# Antibody Fv designs against a DEK-C domain-containing protein

An arginine on a target helix, flanked by three acidic residues of the starting antibody, is this site's most distinctive residue. The target is a DEK-C domain-containing protein from Agaricomycetidae, possibly just one domain of it. All structures and binding effects here come from computation, not experiment.

Target: MPMPVGGGGFDVGGGGPSDAELEGAVQDVLRNADLNTVTKREVRRTLEERFGMDLMSRKATINAVIDMVLLSQ

Starting Fv: VH: EVKLEESGGGLVQPGGSMKLSCAASGFTLSDYRMNWVRQSPEKGLEWVAEITIPSLGNAIYYAESVKERFTILRDDSKSSVYLQMNSLRAEDTGIYYCSRDDGGIDSGTPAPFGVWGAGTTVTVSS VL: DIQMTQSPTSLSASVGETVTITCRTSENIDGDLTWYQQKQGKSPQVLVYNANNLADGVPSRFSGSGSGTQYSLKINSLQPEDFGTYYCQHDDQDPTTFGGGTKLEIK

Predicted structure:
Amino acid sequence: MPMPVGGGGFDVGGGGPSDAELEGAVQDVLRNADLNTVTKREVRRTLEERFGMDLMSRKATINAVIDMVLLSQ
Amino acid sequence: EVKLEESGGGLVQPGGSMKLSCAASGFTLSDYRMNWVRQSPEKGLEWVAEITIPSLGNAIYYAESVKERFTILRDDSKSSVYLQMNSLRAEDTGIYYCSRDDGGIDSGTPAPFGVWGAGTTVTVSS
Amino acid sequence: DIQMTQSPTSLSASVGETVTITCRTSENIDGDLTWYQQKQGKSPQVLVYNANNLADGVPSRFSGSGSGTQYSLKINSLQPEDFGTYYCQHDDQDPTTFGGGTKLEIK
């Protein structure tokens, strides 16, 4: 188990970010990125660094938020 | 015209070293993530290494099979990418391609290996 | 790692026929599938991206389809220049992996 990366977190010992936290983090990453060059895989890598954990189980949610951001523009 | 041209392959003994080069032209190399992909009859196409761009921290990723033996490098001022290969093994034999990642989520034709060079052959044999 | 299983491994078909090549994945890849064509002695070239979009310059007789864990490449009205090997590839997660290839031979 990685060091408790949720020092300000609420999902100690079993959870990761909530759907809302994850959606906000995806939007933040995309706001600061060049969408012509950043890949979905790189967004996930960035989020995994941010949360200090594997986010493979959350990839459908992450991809859905990415797609929603692209459609809004 | 966008082009990638690999060089530096050849015959090498197990345990030896070799450095591959990839010359890029027709685009600004610093804008793109770059990869090495290899091909052999036994394993088919296999991703080897990726180097990202300054805006992504110049992060580097390796396949587990080559980690700690291979080093990917970029020199944007020379429009070139390199692969330093050390402690070579017979299973490293193959054609090595450099490839430009065109997989941006809003790119026109998103593909992870959108541009390929012609490849350079590495043969590891005693 | 995601296993990418292509079938058939090889096939032989006549000019004018329609063929379908399949790619099955061990996990859902959410349509993040690319088809490549590799002609003898050449490097791979992108044919289809995001499962069902043709790359620029690719003839409309090619089409991609599928979702989840099952994907197909269809080639209508085969032409002599279509022979070669076709690969599928996902970029959904690390590491990116390729299928084993389908060799297409045309008389």
């Amino acid at each position: 188990m990685p060091m408790p990366v949720g020092g300000g977190g609420f999902d100690v010992g079993g959870g990761g970010p909530s759907d809302a936290e994850l959606e906000g983090a995806v939007q933040d990453v995309l706001r600061n990125a060049d969408l012509n060059t950043v890949t979905k895989r790189e967004v996930r890598r960035t989020l995994e660094e941010r949360f200090g954990m594997d986010l493979m189980s959350r990839k459908a949610t992450i991809n859905a938020v990415i797609d929603m951001v692209l459609l809004s523009q | 015209e966008v082009k990638l041209e690999e060089s530096g392959g050849g015959l090498v003994q197990p345990g030896g070293s070799m450095k591959l080069s990839c010359a890029a032209s027709g685009f600004t190399l610093s804008d793109y993530r770059m990869n090495w992909v290899r091909q052999s009859p036994e394993k088919g196409l296999e991703w080897v290494a990726e180097i990202t761009i300054p805006s992504l921290g110049n992060a580097i990723y390796y396949a587990e099979s080559v980690k700690e033996r291979f080093t990917i490098l970029r020199d944007d001022s020379k429009s070139s990418v390199y692969l330093q290969m050390n402690s070579l093994r017979a299973e490293d034999t193959g054609i090595y391609y450099c490839s430009r990642d065109d997989g941006g989520i809003d790119s026109g034709t998103p593909a992870p290996f959108g541009v390929w060079g012609a490849g350079t052959t590495v043969t590891v044999s005693s | 790692d995601i296993q990418m299983t292509q079938s058939p491994t090889s096939l032989s078909a006549s000019v004018g026929e329609t063929v379908t090549i399949t790619c099955r994945t061990s996990e859902n890849i959410d349509g993040d599938l690319t088809w490549y064509q590799q002609k003898q002695g050449k490097s791979p070239q992108v044919l289809v991206y995001n499962a069902n979009n043709l790359a620029d310059g690719v003839p409309s007789r090619f089409s991609g389809s599928g979702s989840g864990t099952q994907y197909s490449l269809k080639i209508n009205s085969l032409q002599p220049e279509d022979f070669g090997t076709y690969y599928c590839q996902h970029d959904d997660q690390d590491p990116t992996t390729f299928g084993g290839g389908t060799k297409l031979e045309i008389k």

Antibody residues carry HC (heavy chain) or LC (light chain), numbered sequentially along each chain; unprefixed residues belong to the target.

The arginine is Arg41, which forms salt bridges with HC Glu50, LC Asp91 and LC Asp94. Arg44, Arg45 and Lys59 add positive charge, with Glu42 among them. Nearby, CDR-H3 meets the loop from Leu35 to Thr39 and the helical residues Ile66 and Leu70. The starting Fv is the first baseline.

Design 1. HC S107P leaves predicted affinity about the same, and the baseline stays. The CDR-H3 serine only grazes Leu35 and Asn36, and proline makes no lasting contact, so there seems little to lose here.

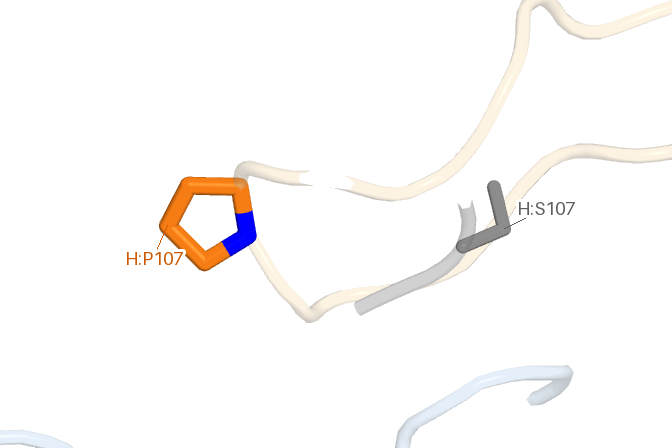
HC S107P (old binder laid onto the new pose), with no target residue close enough to draw; close-ups show old side chains gray, new ones orange and target residues blue. Dashes in these pictures mark polar contacts in a single prediction; the text goes by what most predictions agree on, which may be fewer bonds.

Design 2. HC G103L + HC G104L + LC D94T is predicted to weaken binding and is dropped. No reliable pose emerges. The CDR-H3 glycines skim the target loop, where leucines may not fit, while threonine cannot replace the CDR-L3 aspartate's salt bridges to Arg41 and Arg45. The effects cannot be separated.

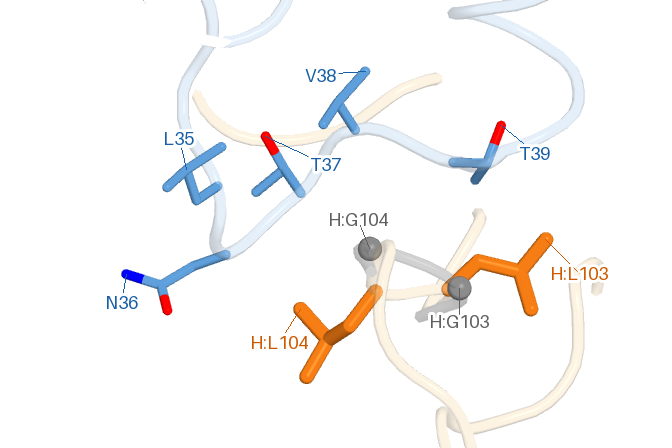
HC G103L + HC G104L beside target residues Leu35 to Thr39.

Design 3. With LC D92Y, predicted affinity is essentially unchanged, so the baseline holds. Tyrosine gives up this CDR-L3 aspartate's salt bridge to Lys59, but keeps the backbone hydrogen bond to Arg44, adds one to Lys59 and lies against Met56 and Lys59. These gains plausibly offset the lost charge.

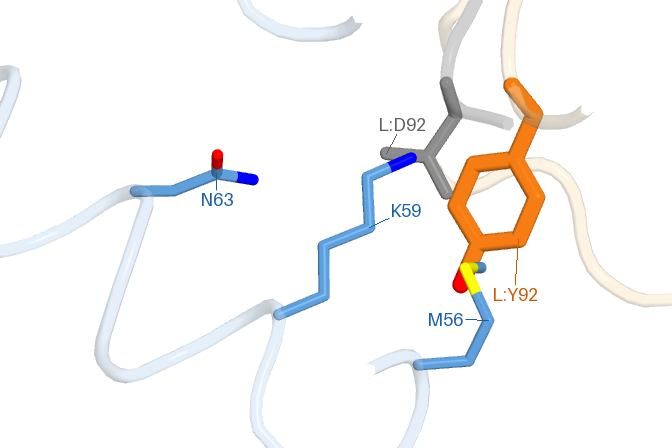
LC D92Y with target Met56, Lys59 and Asn63.

Design 4. HC I105L improves the modelled interface and becomes the baseline. Both CDR-H3 residues form backbone hydrogen bonds with Leu35 and Val38 and nestle against Val38, Thr39, Ile66 and Leu70. Leucine loses packing against Leu35 and, in this model, Lys40, so the contacts do not explain the gain. Branching farther from the backbone may simply fit better.

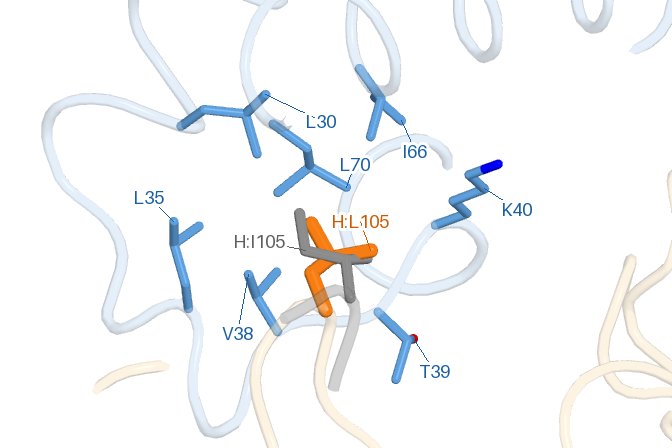
HC I105L among target Leu35, Val38, Ile66 and Leu70.

Design 5. HC D31E + HC L105E + HC D106G lowers predicted affinity sharply and is discarded. The pose is uncertain. Putting a carboxylate in the largely hydrophobic seat of HC Leu105 is a likely cost, but glycine also removes the side chain resting on Leu35. HC Asp31, in CDR-H1, only brushes Thr37 beforehand.

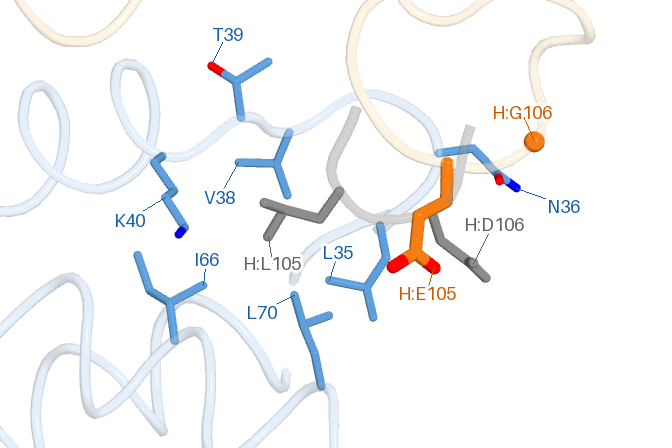
HC L105E + HC D106G, laid onto the earlier pose, near target Leu35, Val38, Ile66 and Leu70.

Design 6. HC R33K is predicted to strengthen binding and is carried forward. The CDR-H1 lysine keeps arginine's hydrogen bond to the Thr37 backbone and restores a Glu42 salt bridge, present at the start but absent from the baseline. In CDR-H2, HC Ile53 now meets Thr37 and HC Leu56 meets Val38. The smaller cationic group may fit better beside the target's arginines.

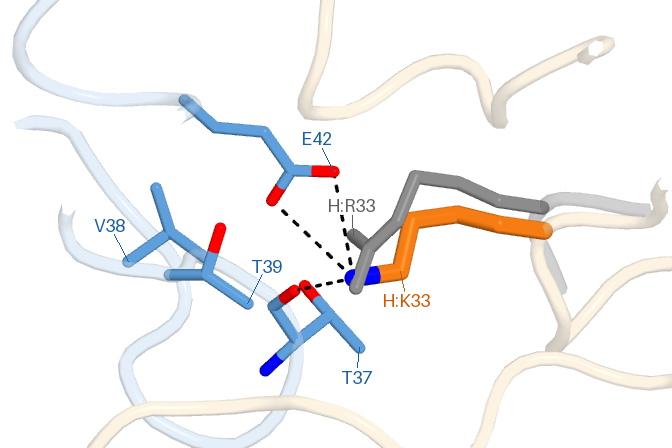
HC R33K with target Thr37 and Glu42.

Design 7. Under HC L56F + HC D106G + LC D30R, the modelled interface deteriorates severely; the baseline is retained. Phenylalanine reaches Glu42 as well as Val38, while glycine keeps the backbone bond to Leu35 but loses the packing. The CDR-L1 arginine forfeits aspartate's hydrogen bond to Asn63 and brings positive charge near Lys59. HC Lys33 also loses its Thr37 bond. Several causes are plausible.

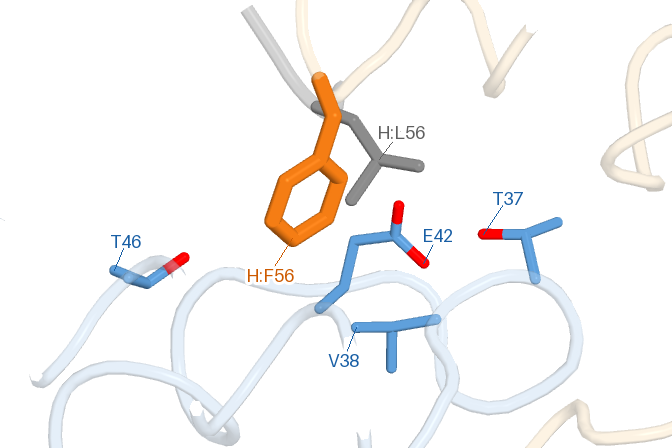
HC L56F with target Val38 and Glu42.

Design 8. HC K33R + HC S55A + HC L105I gives far lower predicted affinity and is set aside. Arginine keeps the Glu42 salt bridge but bonds to Thr39 instead of Thr37 and approaches the like charges of Arg41 and Arg45. Isoleucine regains Leu35 packing, and alanine loses faint contacts with Asp34 and Thr37. Reversing designs 4 and 6 probably matters, though the alanine's share is unknown.

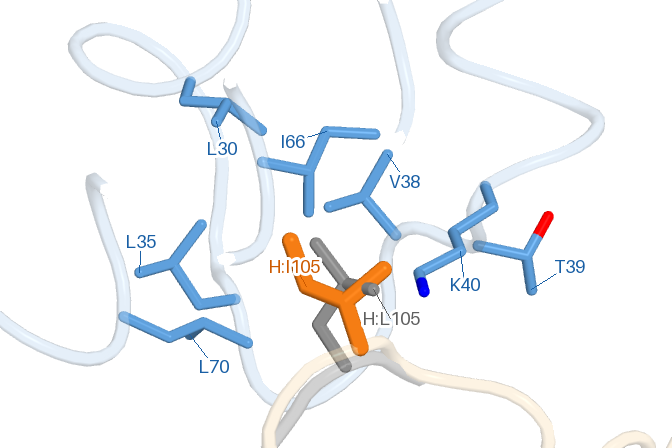
HC L105I among target Leu35, Val38, Ile66 and Leu70.

Design 9. Predicted affinity is lower with HC D31R + HC K33N + HC I53L, and the baseline stands. Neutral asparagine hydrogen-bonds to Glu42 but lacks lysine's salt bridge and Thr37 bond. Leucine loosens the packing on Thr37, and arginine merely skirts the target loop. A weaker hold on Thr37 and Glu42 is a reasonable reading.

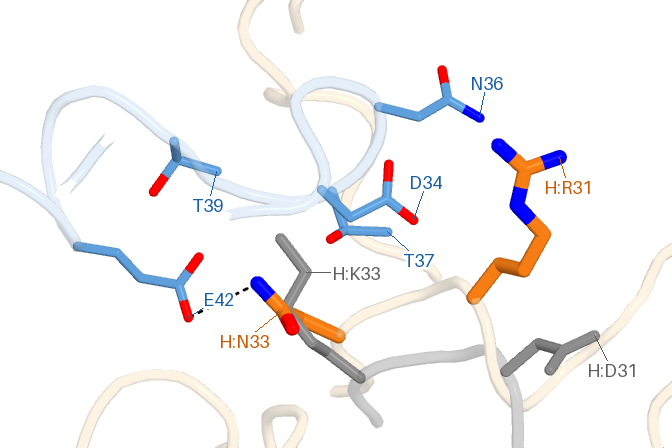
HC D31R + HC K33N near target Asp34, Thr37 and Glu42.

Design 10. HC L105A is predicted to weaken binding greatly and is not kept. Alanine only grazes Asn36 and Thr37. The backbone bonds to Leu35 and Val38 vanish, along with all of leucine's packing, suggesting that the large side chain helps seat CDR-H3.

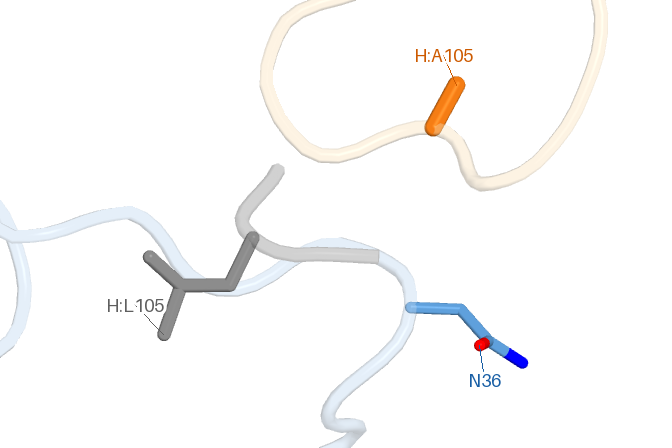
HC L105A near target Asn36, with the old binder laid onto the new pose.

Design 11. HC G108K + LC D94L raises predicted affinity and becomes the baseline. Neither glycine nor lysine at the CDR-H3 position contacts the target steadily. Leucine surrenders salt bridges to Arg41 and Arg45 but still lies along Arg41. HC Glu50 switches its salt bridge from Arg45 to Arg41, LC Asp91 packs against Arg41, and framework HC Tyr61 hydrogen-bonds to Arg45. Arg41 may be served well enough by two acids, although neither mutation is tested alone.

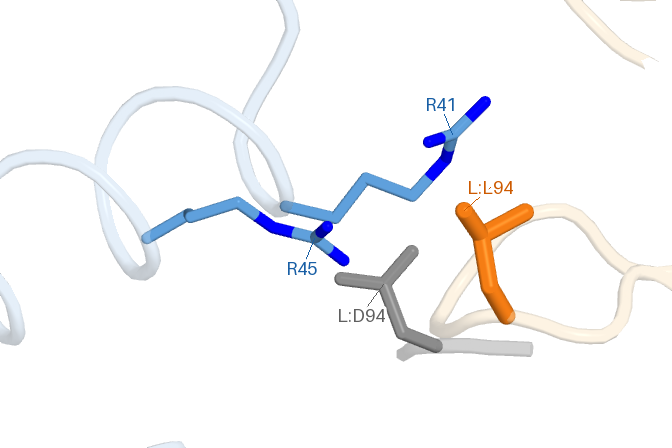
LC D94L with target Arg41 and Arg45.

Design 12. HC L105A, on this new baseline, makes the modelled interface deteriorate steeply and is rejected. This time both backbone hydrogen bonds survive, while packing against Val38, Thr39, Lys40, Ile66 and Leu70 disappears. The backbone bonds apparently cannot make up for the missing hydrophobic bulk.

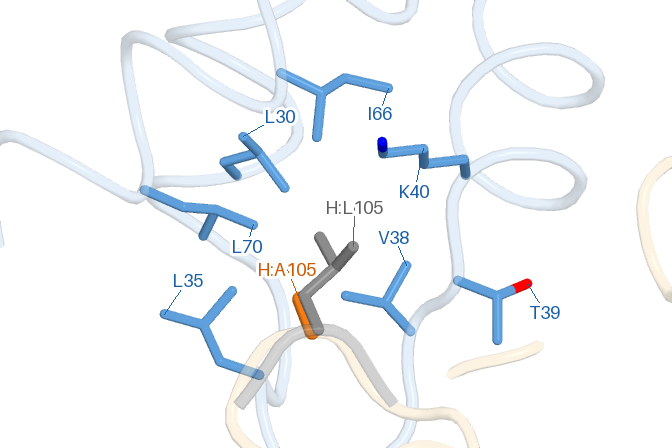
HC L105A among target Val38, Thr39, Lys40, Ile66 and Leu70.

Design 13. Predicted affinity is much lower with LC D92A, so the aspartate stays. Alanine keeps the backbone bond to Arg44 but loses the Lys59 packing and the salt bridges to Arg44 and Lys59; HC Lys33 also releases Thr37. Given the tolerance of tyrosine in design 3, this position seems to need either charge or broad packing, and alanine offers neither.

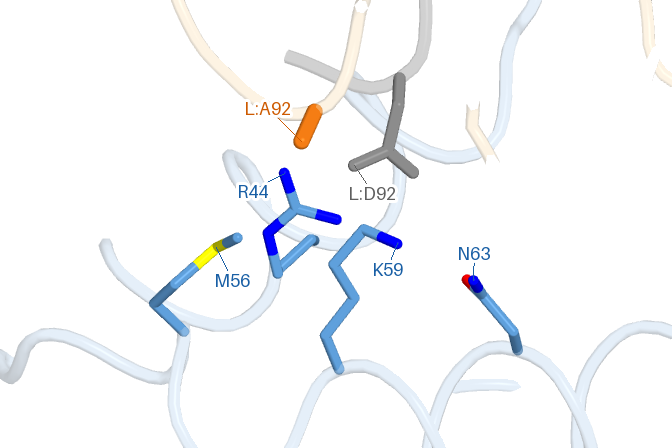
LC D92A with target Arg44, Met56 and Lys59.

Design 14. HC E50Y + LC N28Y is predicted to weaken binding drastically and is abandoned. No dependable pose is found. The CDR-H2 tyrosine removes a charge partner of Arg41, and the CDR-L1 tyrosine replaces a residue whose backbone bonds to Lys59. Lost charge and added bulk are both plausible causes.

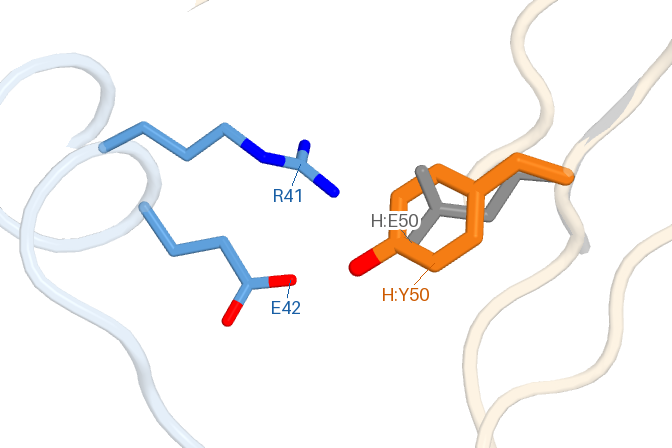
HC E50Y, laid onto the earlier pose, beside target Arg41 and Glu42.

Design 15. The modelled interface deteriorates with HC L56V + LC D92N, leaving the baseline in place. Valine preserves contact with Val38 and Glu42. Asparagine hydrogen-bonds to Lys59 and keeps the backbone bond to Arg44, but loses both salt bridges and the Lys59 packing. That makes it the likelier cause, though it is not isolated.

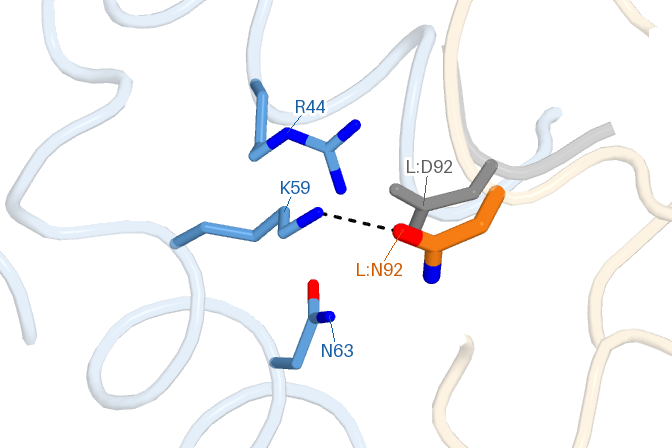
LC D92N with target Arg44, Lys59 and Asn63.

Design 16. HC D106E + HC S107N makes no appreciable difference to predicted affinity and is not adopted. Glutamate retains the packing and backbone bond with Leu35 but drops a hydrogen bond to the Asn36 backbone, which seems dispensable. Asparagine, like serine, stays peripheral.

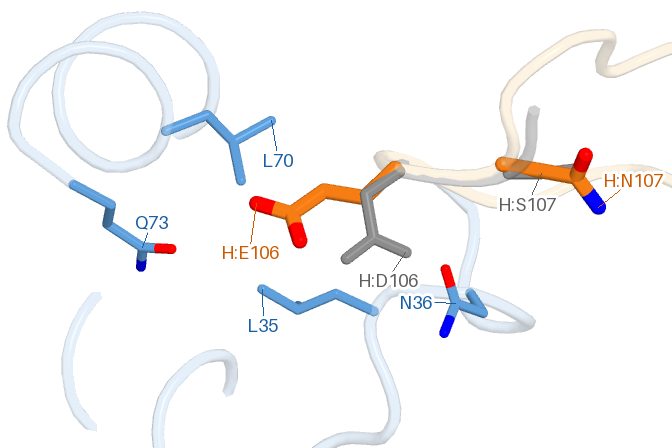
HC D106E + HC S107N near target Leu35, Asn36 and Leu70.

Design 17. HC G57N + HC D106L + HC T109N is predicted to strengthen binding and is kept. Leucine loses the Asn36 bond, preserves both Leu35 interactions and adds packing against Leu70. A nonpolar side chain plausibly suits these two target leucines better than an acid. The CDR-H2 and CDR-H3 asparagines, like the residues they replace, make no steady target contact, but indirect effects remain possible.

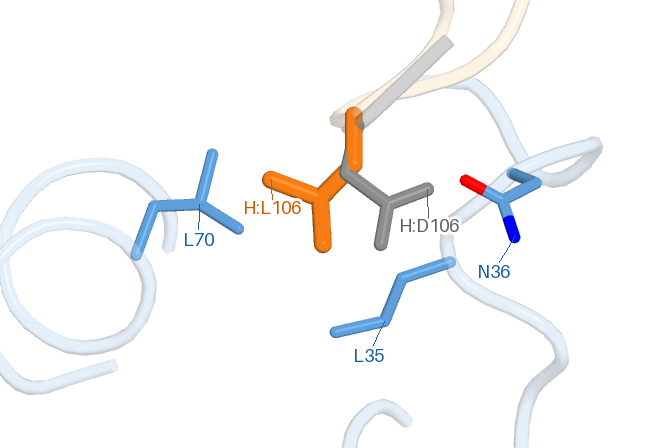
HC D106L with target Leu35, Asn36 and Leu70.

Design 17 is the best overall, with a confidently modelled interface and far higher predicted affinity than the start. It carries HC R33K + HC G57N + HC I105L + HC D106L + HC G108K + HC T109N + LC D94L.

Final Fv: VH: EVKLEESGGGLVQPGGSMKLSCAASGFTLSDYKMNWVRQSPEKGLEWVAEITIPSLNNAIYYAESVKERFTILRDDSKSSVYLQMNSLRAEDTGIYYCSRDDGGLLSKNPAPFGVWGAGTTVTVSS VL: DIQMTQSPTSLSASVGETVTITCRTSENIDGDLTWYQQKQGKSPQVLVYNANNLADGVPSRFSGSGSGTQYSLKINSLQPEDFGTYYCQHDDQLPTTFGGGTKLEIK

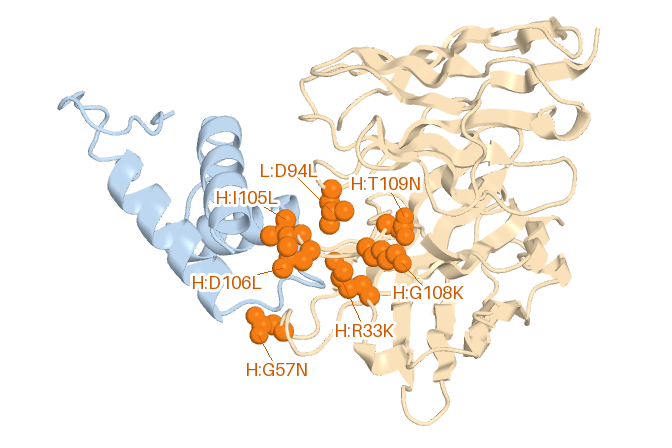
The final complex, target pale blue and binder pale orange, with side chains that differ from the start as orange spheres.

The predictions favor a hydrophobic CDR-H3 anchor alongside well-placed charges. At HC 105, leucine fills the patch around Val38, Ile66 and Leu70 better than isoleucine, while its backbone pairs with the target loop. Leucine at HC 106 extends that packing, though it is only tested with other mutations. At HC 33, lysine is preferred to arginine for reaching Thr37 and Glu42.

On the basic face, the best model keeps HC Glu50 and LC Asp91 against Arg41, with leucine at LC 94 and HC Tyr61 beside Arg45. LC 92 favors aspartate for Arg44 and Lys59, with tyrosine comparable on the starting Fv. HC 107 appears tolerant.

The predictions argue most clearly against alanine at HC 105 or LC 92. Combined mutations give weaker grounds to avoid charge at HC 105, bulk at HC 103 and HC 104, glycine at HC 106, loss of the acid at HC 50, and positive charge facing Lys59.